Designing a nanobody against ribosomal silencing factor RsfS

The starting design is a 113-residue nanobody that sits across strands, loops and a helix of its target, the ribosomal silencing factor RsfS from Bacillota. All structures and outcomes here are computed, and none has been checked by experiment.

Target sequence: MWMSELLQVVVNAVDDKKANQILVLDMHEVNPWIDYFVVCDAQSLRQVHAIADNAVEQAEKAGFYVDHVEGGEESDWLLVDCGSVVVHVFSADARQVYQLERLWADKIVKR

Starting nanobody: QVQLQESGGGLVQAGGSLRLSCAASGNIRGSYVLGWYRQAPGKEREFVAAILRVGIAFYADSVKGRFTISRDNAKNTVYLQMNSLKPEDTAVYYCASLLSDYWGQGTQVTVSS

A model of the two together, with the target as the first chain:
């Protein structure tokens, strides 16, 4: 299997913090700047932030640049922009509102 | 601080079209996700559409196929093209920076039957 090192680092980082329903969306045919979205959720805002923080930490420890992190302390949707991989961490409720993965169900990468 | 200002609302007949604009000012360089919510009288505010900095857009099921969101990053402006309007689309429409929780003051859209 040929997965980018960045994707592997990010997926492992969100999984280490027990993120729910981790999905990888292959964005190569959708956008020239983004290779993958990683979408996941958690039950509490504290866990949402812990997942996003670990994604940042592990990406940087592996030598990748984290360009942008968006979402405040009370946000139920955090975004970590690692360039070619963009991580979306939702609360369970927010995930149902936006349903980001439903737009590109045919782009979901099997593990 | 970011300020968002909506315009383009008004009264329109069912089946008609309107185009909303949202001008962003202030330090919004990090606003990766911009979009629109709406609130009808007596109802909860609901998600309408959003667009990422890179131009990827997504929509609530109730407006998909009728509304189109677009974004001009150079002007820090977001547009919502609303076609085939229905009385059920009547609401105050709010522009938002979804992840940063900044909201405009809203613009009224009224669709007459």
């Amino acid at each position: 299997m040929w997965m980018s090192e960045l994707l592997q680092v990010v997926v492992n980082a969100v999984d280490d913090k027990k993120a729910n329903q981790i999905l990888v969306l292959d964005m190569h045919e959708v956008n020239p700047w983004i290779d993958y979205f990683v979408v996941c959720d958690a039950q509490s805002l504290r866990q949402v932030h812990a997942i996003a923080d670990n994604a940042v930490e592990q990406a940087e420890k592996a030598g990748f640049y984290v360009d942008h992190v968006e979402g405040g302390e009370e946000s139920d949707w955090l975004l970590v922009d690692c360039g070619s991989v963009v991580v979306h961490v939702f609360s369970a409720d927010a995930r149902q509102v936006y349903q980001l993965e439903r737009l590109w169900a045919d782009k979901i990468v099997k593990r | 601080q970011v300020q968002l200002q909506e315009s383009g609302g008004g009264l329109v007949q069912a089946g008609g079209s309107l185009r909303l604009s949202c001008a962003a000012s202030g330090n919004i360089r990090g606003s990766y996700v911009l979009g629109w919510y709406r609130q009808a009288p007596g109802k909860e505010r609901e998600f309408v559409a959003a667009i990422l900095r890179v131009g990827i857009a997504f929509y609530a099921d109730s407006v998909k196929g009728r509304f189109t969101i677009s974004r001009d990053n150079a002007k820090n402006t977001v547009y919502l093209q609303m076609n085939s309007l229905k009385p059920e689309d009547t609401a105050v429409y709010y522009c938002a920076s979804l992840l940063s929780d900044y909201w405009g003051q809203g613009t009224q859209v009224t669709v007459s039957s």

Numbering is sequential along each chain and follows no antibody scheme. All three binding loops (CDRs) reach the target. In CDR1, Gly30 and Tyr32 form backbone hydrogen bonds with target His68 and Glu70, and Val33 rests on target Trp77. CDR2 runs past target Asn31, Phe37, Leu100 and Trp104. In CDR3, Leu99 lies against target Glu70, Trp77 and Leu79, while framework residues Tyr37 and Phe47 meet target Tyr98. Each variant is made from the best design so far, called the baseline, and compared with it.

1. What does L99P do in CDR3? Result: The predicted effect is negative. Binder Leu99 covers target Glu70, Trp77 and Leu79, and with proline the nanobody cannot be placed reliably. Proline has less reach and restricts the backbone, either of which could disturb the fit.

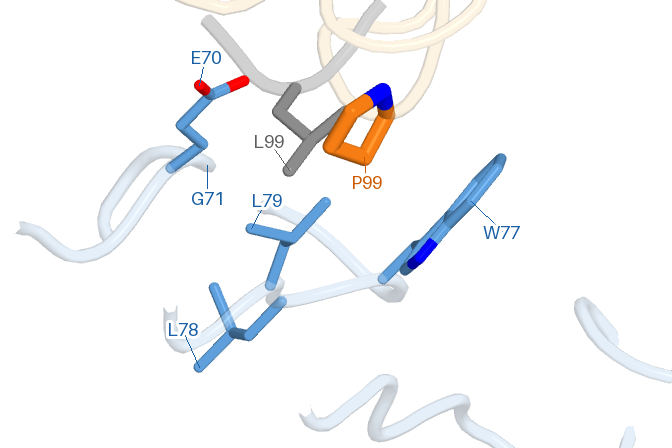
L99P near target Glu70, Trp77 and Leu79, with the old side chain in gray, the new one in orange and target residues in blue. Each close-up shows one of several predicted models, with close polar atoms joined by dashes; some don't hold up in repeat predictions, and the text doesn't count them.

2. What happens when I56L in CDR2 is paired with L99H? Result: The pair is predicted to weaken binding. Binder Ile56 touches target Val30, Asn31 and Trp104 in the baseline, but the variant has no dependable pose. Histidine may be too polar for the patch around target Trp77, although its effect is not separated from that of I56L.

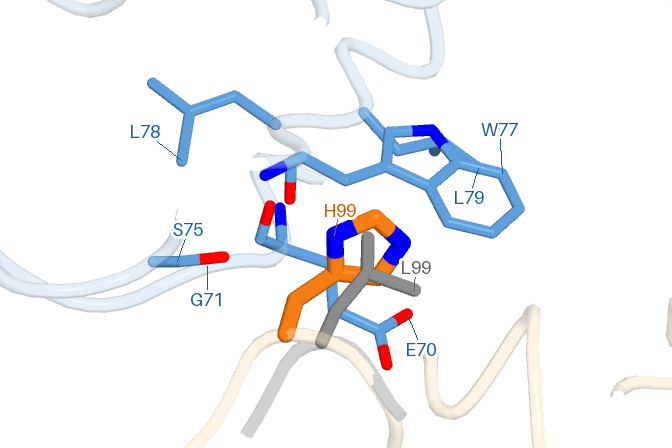
L99H beside target Glu70, Ser75, Trp77 and Leu79.

3. How does G30S in CDR1 fare together with L99P? Result: The predicted effect is negative. The complex becomes too uncertain to show whether serine keeps the backbone hydrogen bond from binder Gly30 to target His68. L99P is unfavorable alone, so this says little about serine.

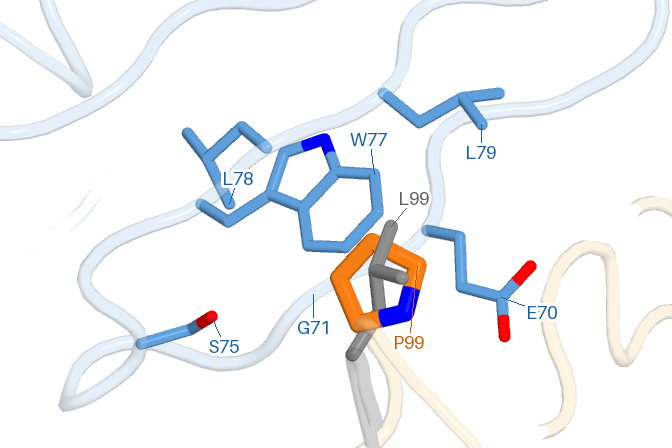
L99P with target Glu70, Ser75, Trp77 and Leu79.

4. What about G30V with R53M in CDR2? Result: Weaker binding is predicted. In the baseline, binder Gly30 bonds to target His68, which binder Arg53 only grazes, and neither replacement can be located with confidence. Valine limits backbone freedom and methionine removes a charge, so either could be responsible.

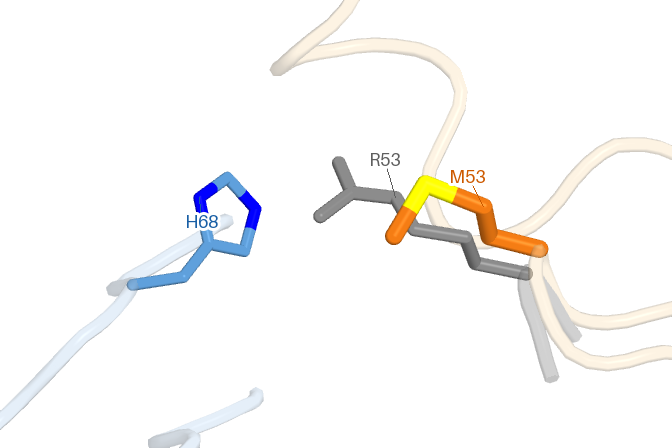
R53M near target His68, with the variant laid onto the earlier design's pose.

5. What follows from V33L in CDR1 and V54A in CDR2? Result: Together they have a negative predicted effect. Binder Val33 rests on target Trp77, while binder Val54 touches target Asn31 and makes a backbone hydrogen bond to it. No reliable arrangement emerges for the variant. Leucine might crowd its site, or alanine might leave too little surface for contact.

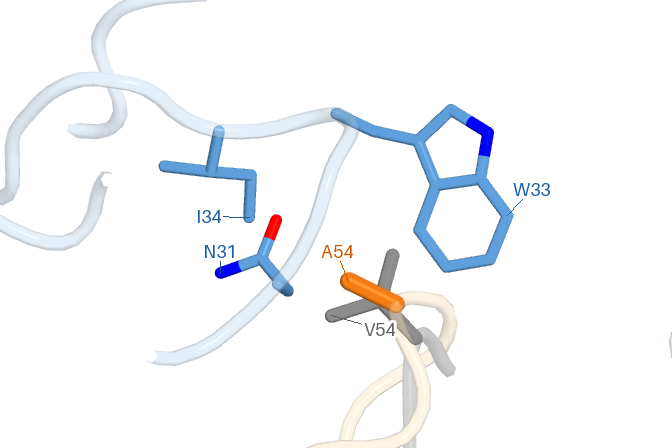
V54A beside target Asn31, Trp33 and Ile34.

6. How does the design respond to L52Q in CDR2? Result: This mutation is predicted to weaken binding, and the starting design remains the baseline. Binder Leu52 lies against target Phe37, whereas the placement with glutamine is uncertain. A polar amide is plausibly a poorer partner for that aromatic ring.

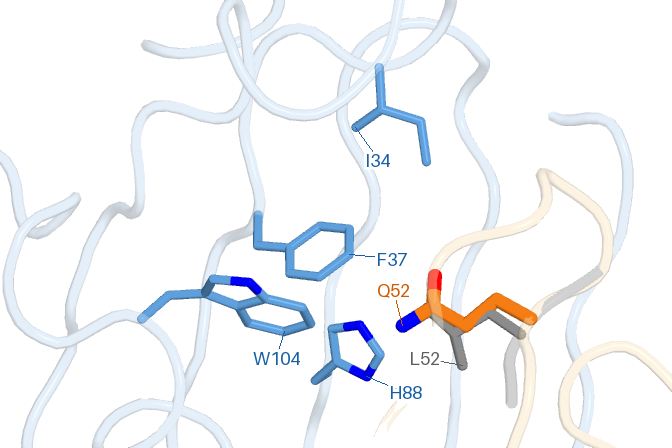
L52Q among target Ile34, Phe37, His88 and Trp104.

7. What does V54W do in CDR2? Result: The predicted effect is strongly positive, and this variant becomes the baseline. Binder Val54 contacts target Asn31, whereas tryptophan reaches target Trp33, Ile34, Asp81 and Val86. Its broad ring probably fills a largely hydrophobic space that valine cannot span. Elsewhere, binder Tyr32 gains packing against target Glu70 and a hydrogen bond to target Asp81, and binder Ile56 picks up target Phe37. The hydrogen bonds from binder Gly30 to target His68 and from binder Ser100 to target Glu70 disappear, a loss that the new contacts seem to outweigh.

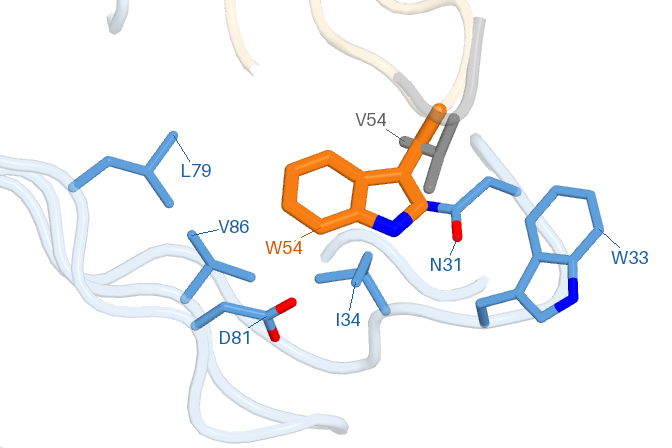
V54W with target Asn31, Trp33, Ile34, Leu79, Asp81 and Val86.

8. What is the effect of I56L alone? Result: Predicted binding is essentially unchanged, so the baseline keeps isoleucine. Leucine retains target Phe37 and Trp104 but gives up target Val30, and binder Trp54 loses contact with target Asp81. Either hydrophobic shape appears adequate here, which hints that L99H is the costly mutation in variant 2, though the baselines differ.

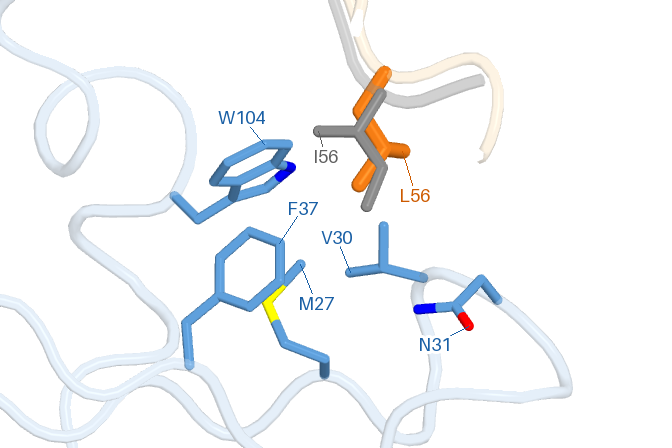
I56L near target Met27, Val30, Phe37 and Trp104.

9. How do G30R in CDR1 and F58P in CDR2 act together? Result: They are predicted to strengthen binding, and both enter the baseline. Binder position 30 only brushes target Glu70, as glycine or as arginine. Binder Pro58 keeps phenylalanine's contacts with target Leu100 and Leu103 but loses those with target Trp77 and Tyr98. Binder Lys64 also comes near target Arg102, another positive charge. These contacts do not explain the gain, and this variant alone cannot assign it to either mutation.

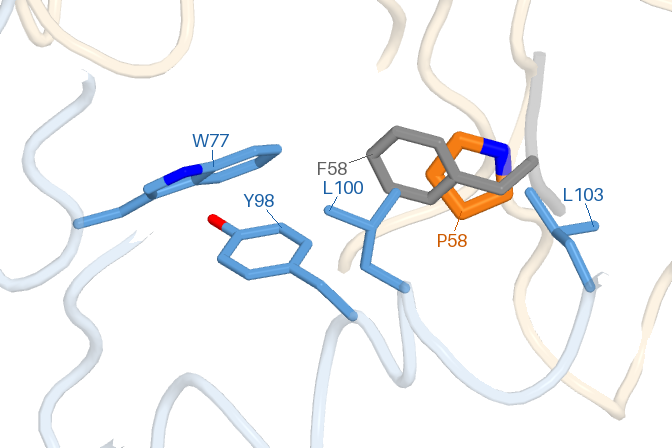
F58P beside target Trp77, Tyr98, Leu100 and Leu103.

10. What does L99P do on this baseline? Result: It is predicted to weaken binding greatly. Proline still touches target Glu70, Trp77 and Leu79, but the backbone hydrogen bond from binder Leu99 to target Ser75 is gone. The nanobody shifts and, despite some new contacts, loses the hydrogen bonds from its Tyr32 to target Glu70 and its Tyr37 to target Tyr98. Proline's rigid ring and missing backbone NH may therefore matter well beyond its own site.

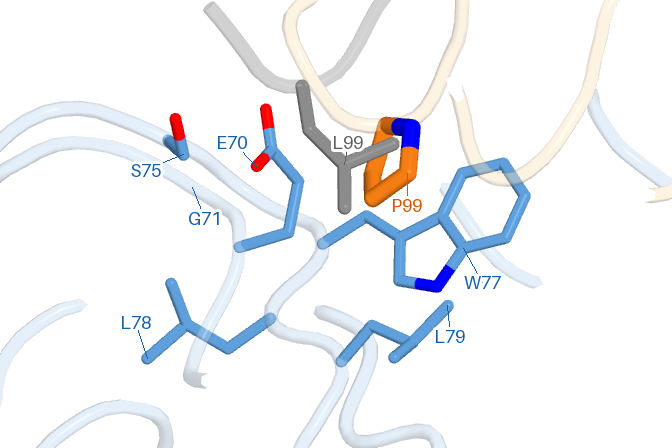
L99P against target Glu70, Ser75, Trp77 and Leu79.

11. What comes of A57P in CDR2? Result: The predicted effect is negative. Alanine and proline both make only marginal contact with target Leu103, so the contacts offer no explanation. A proline directly before binder Pro58 may constrain the loop unfavorably.

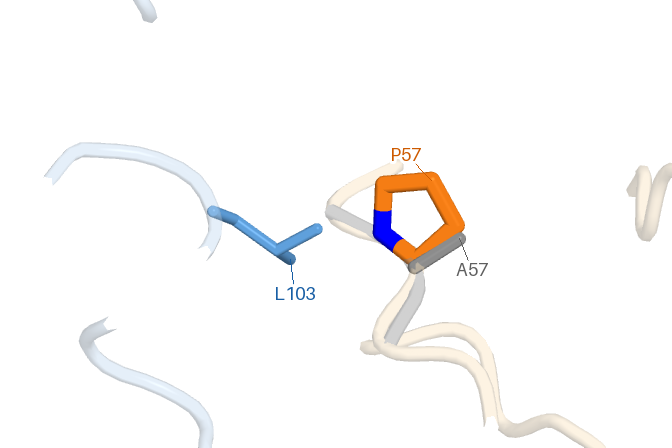
A57P near target Leu103.

12. How does CDR2 respond to L52V with A57S? Result: Much weaker binding is predicted. Binder Leu52 spans target Phe37, Trp77 and Leu100, of which the shorter valine reaches only Trp77. Binder Trp54 also loses target Leu79, and binder Ile56 loses target Met27. Serine, like alanine, hardly meets target Leu103. Lost packing at binder position 52 is the likelier cause, but the mutations are not tested separately.

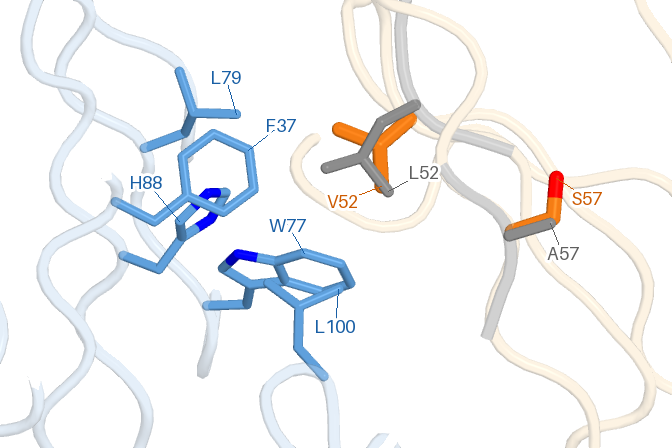
L52V and A57S with target Phe37, Trp77, Leu79 and Leu100.

13. What happens when V33I accompanies A57P? Result: The predicted effect is strongly negative. In the baseline, binder Val33 sits on target Trp77 and binder Ala57 skims target Leu103, but the variant gives no trustworthy pose to compare. A57P alone costs less, which suggests that isoleucine adds to the penalty.

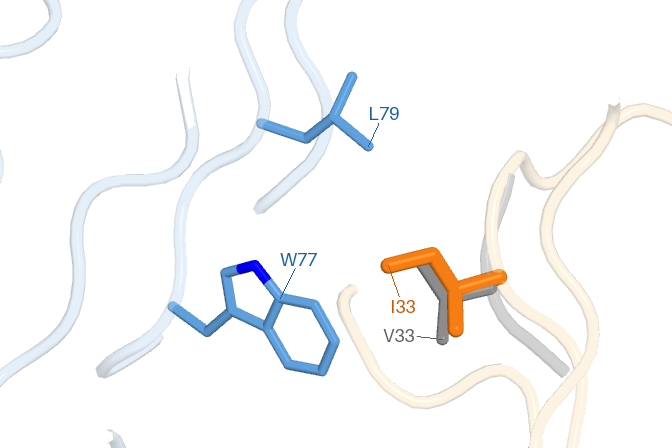
V33I beside target Trp77 and Leu79.

14. What about combining A57P and L99P? Result: This pair is predicted to weaken binding sharply. The placement is too uncertain to tell what survives of binder Leu99's packing or its backbone bond to target Ser75. Each proline is unfavorable alone, and together they may distort both CDR2 and CDR3.

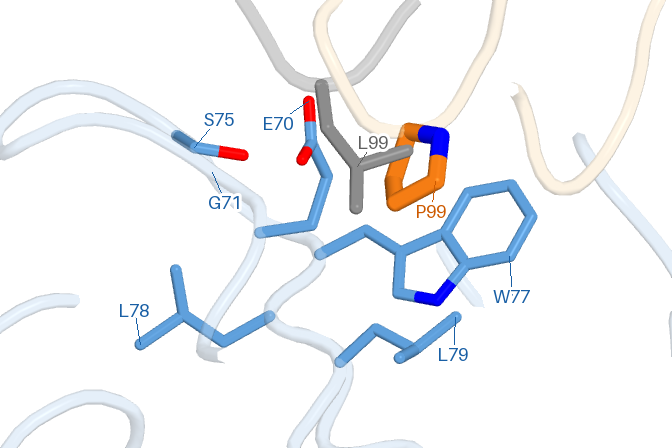
L99P near target Glu70, Ser75, Trp77 and Leu79.

15. What does V33I do by itself? Result: It has a large negative predicted effect. Isoleucine keeps valine's contact with target Trp77 and adds target Leu79. However, binder Ile56 loses target Met27, binder Pro58 loses target Leu100, and the salt bridge between binder Asp61 and target Arg102 breaks. The extra carbon may act as a wedge, gaining contact locally while loosening the fit elsewhere.

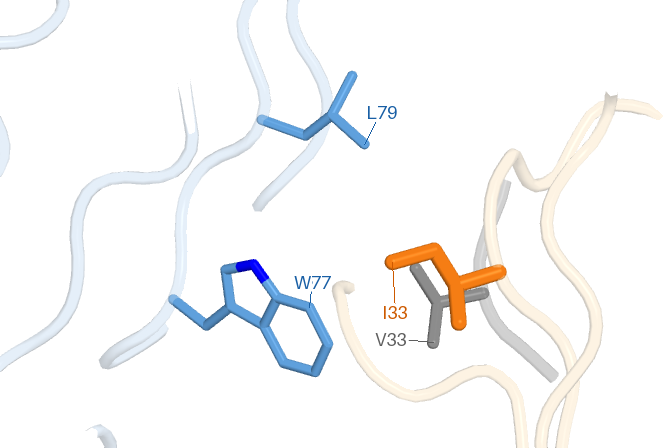
V33I against target Trp77 and Leu79.

16. What happens when P58F restores the original residue? Result: The predicted effect is about neutral, and proline stays. Phenylalanine regains target Trp77 and Tyr98 and keeps target Leu100, but does not retain target Leu103. Since either residue serves, the gain in variant 9 may owe more to G30R, although arginine's slight contact does not show why.

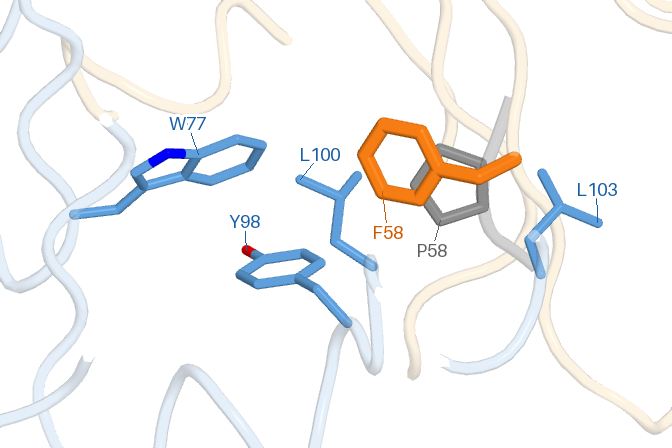
P58F among target Trp77, Tyr98, Leu100 and Leu103.

17. How does A57K fare with L99P? Result: Binding is predicted to be much weaker. Binder Ala57 grazes target Leu103, while lysine finds no lasting partner. Binder Pro99 keeps leucine's packing partners but lacks the bond to target Ser75. The nanobody shifts, and its Tyr32 and Tyr37 lose their hydrogen bonds to target Glu70 and Tyr98. The resemblance to variant 10 suggests that L99P is enough to account for the loss.

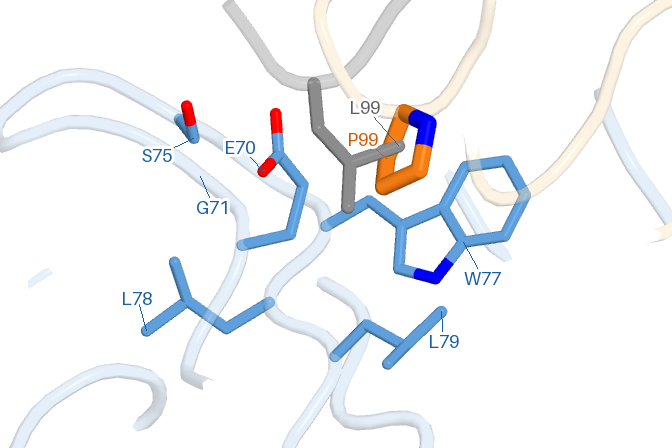
L99P alongside target Glu70, Ser75, Trp77 and Leu79.

The best design overall is variant 9, carrying G30R, V54W and F58P. It is predicted to bind much more strongly than the starting design, with moderate confidence in the modelled interface.

Final nanobody: QVQLQESGGGLVQAGGSLRLSCAASGNIRRSYVLGWYRQAPGKEREFVAAILRWGIAPYADSVKGRFTISRDNAKNTVYLQMNSLKPEDTAVYYCASLLSDYWGQGTQVTVSS

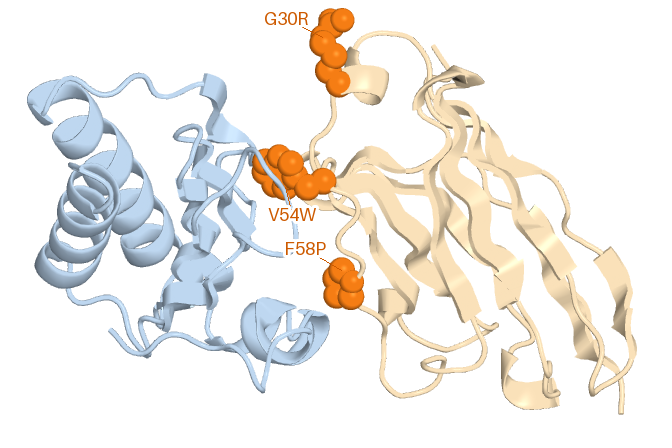
The whole final complex, with the target in pale blue, the binder in pale orange and the side chains that differ from the start as orange spheres.

Against RsfS, the predictions favor a hydrophobic CDR2 with a large aromatic residue at position 54. Tryptophan there gives the clearest gain, and in the final design it covers target Ile34, Phe37, Leu79 and Val86. Beside it, leucine is favored at binder position 52, where it reaches target Phe37, Trp77 and Leu100. Binder position 56 accepts isoleucine or leucine against target Phe37 and Trp104, and binder position 58 accepts proline or phenylalanine against target Leu100. Arginine at binder position 30 may help, for reasons the contacts leave open.

Around target Trp77, the predictions favor a close fit, with a small valine at binder position 33 and a leucine at 99 whose backbone can bond to target Ser75. The favored pose also has polar links from binder Tyr32 to target Glu70 and Asp81, binder Tyr37 to target Tyr98, and binder Asp61 to target Arg102, though no variant mutates these residues. On the binder, the predictions argue against proline at 57 or 99, extra bulk at 33, and a polar or, probably, a shorter side chain at 52.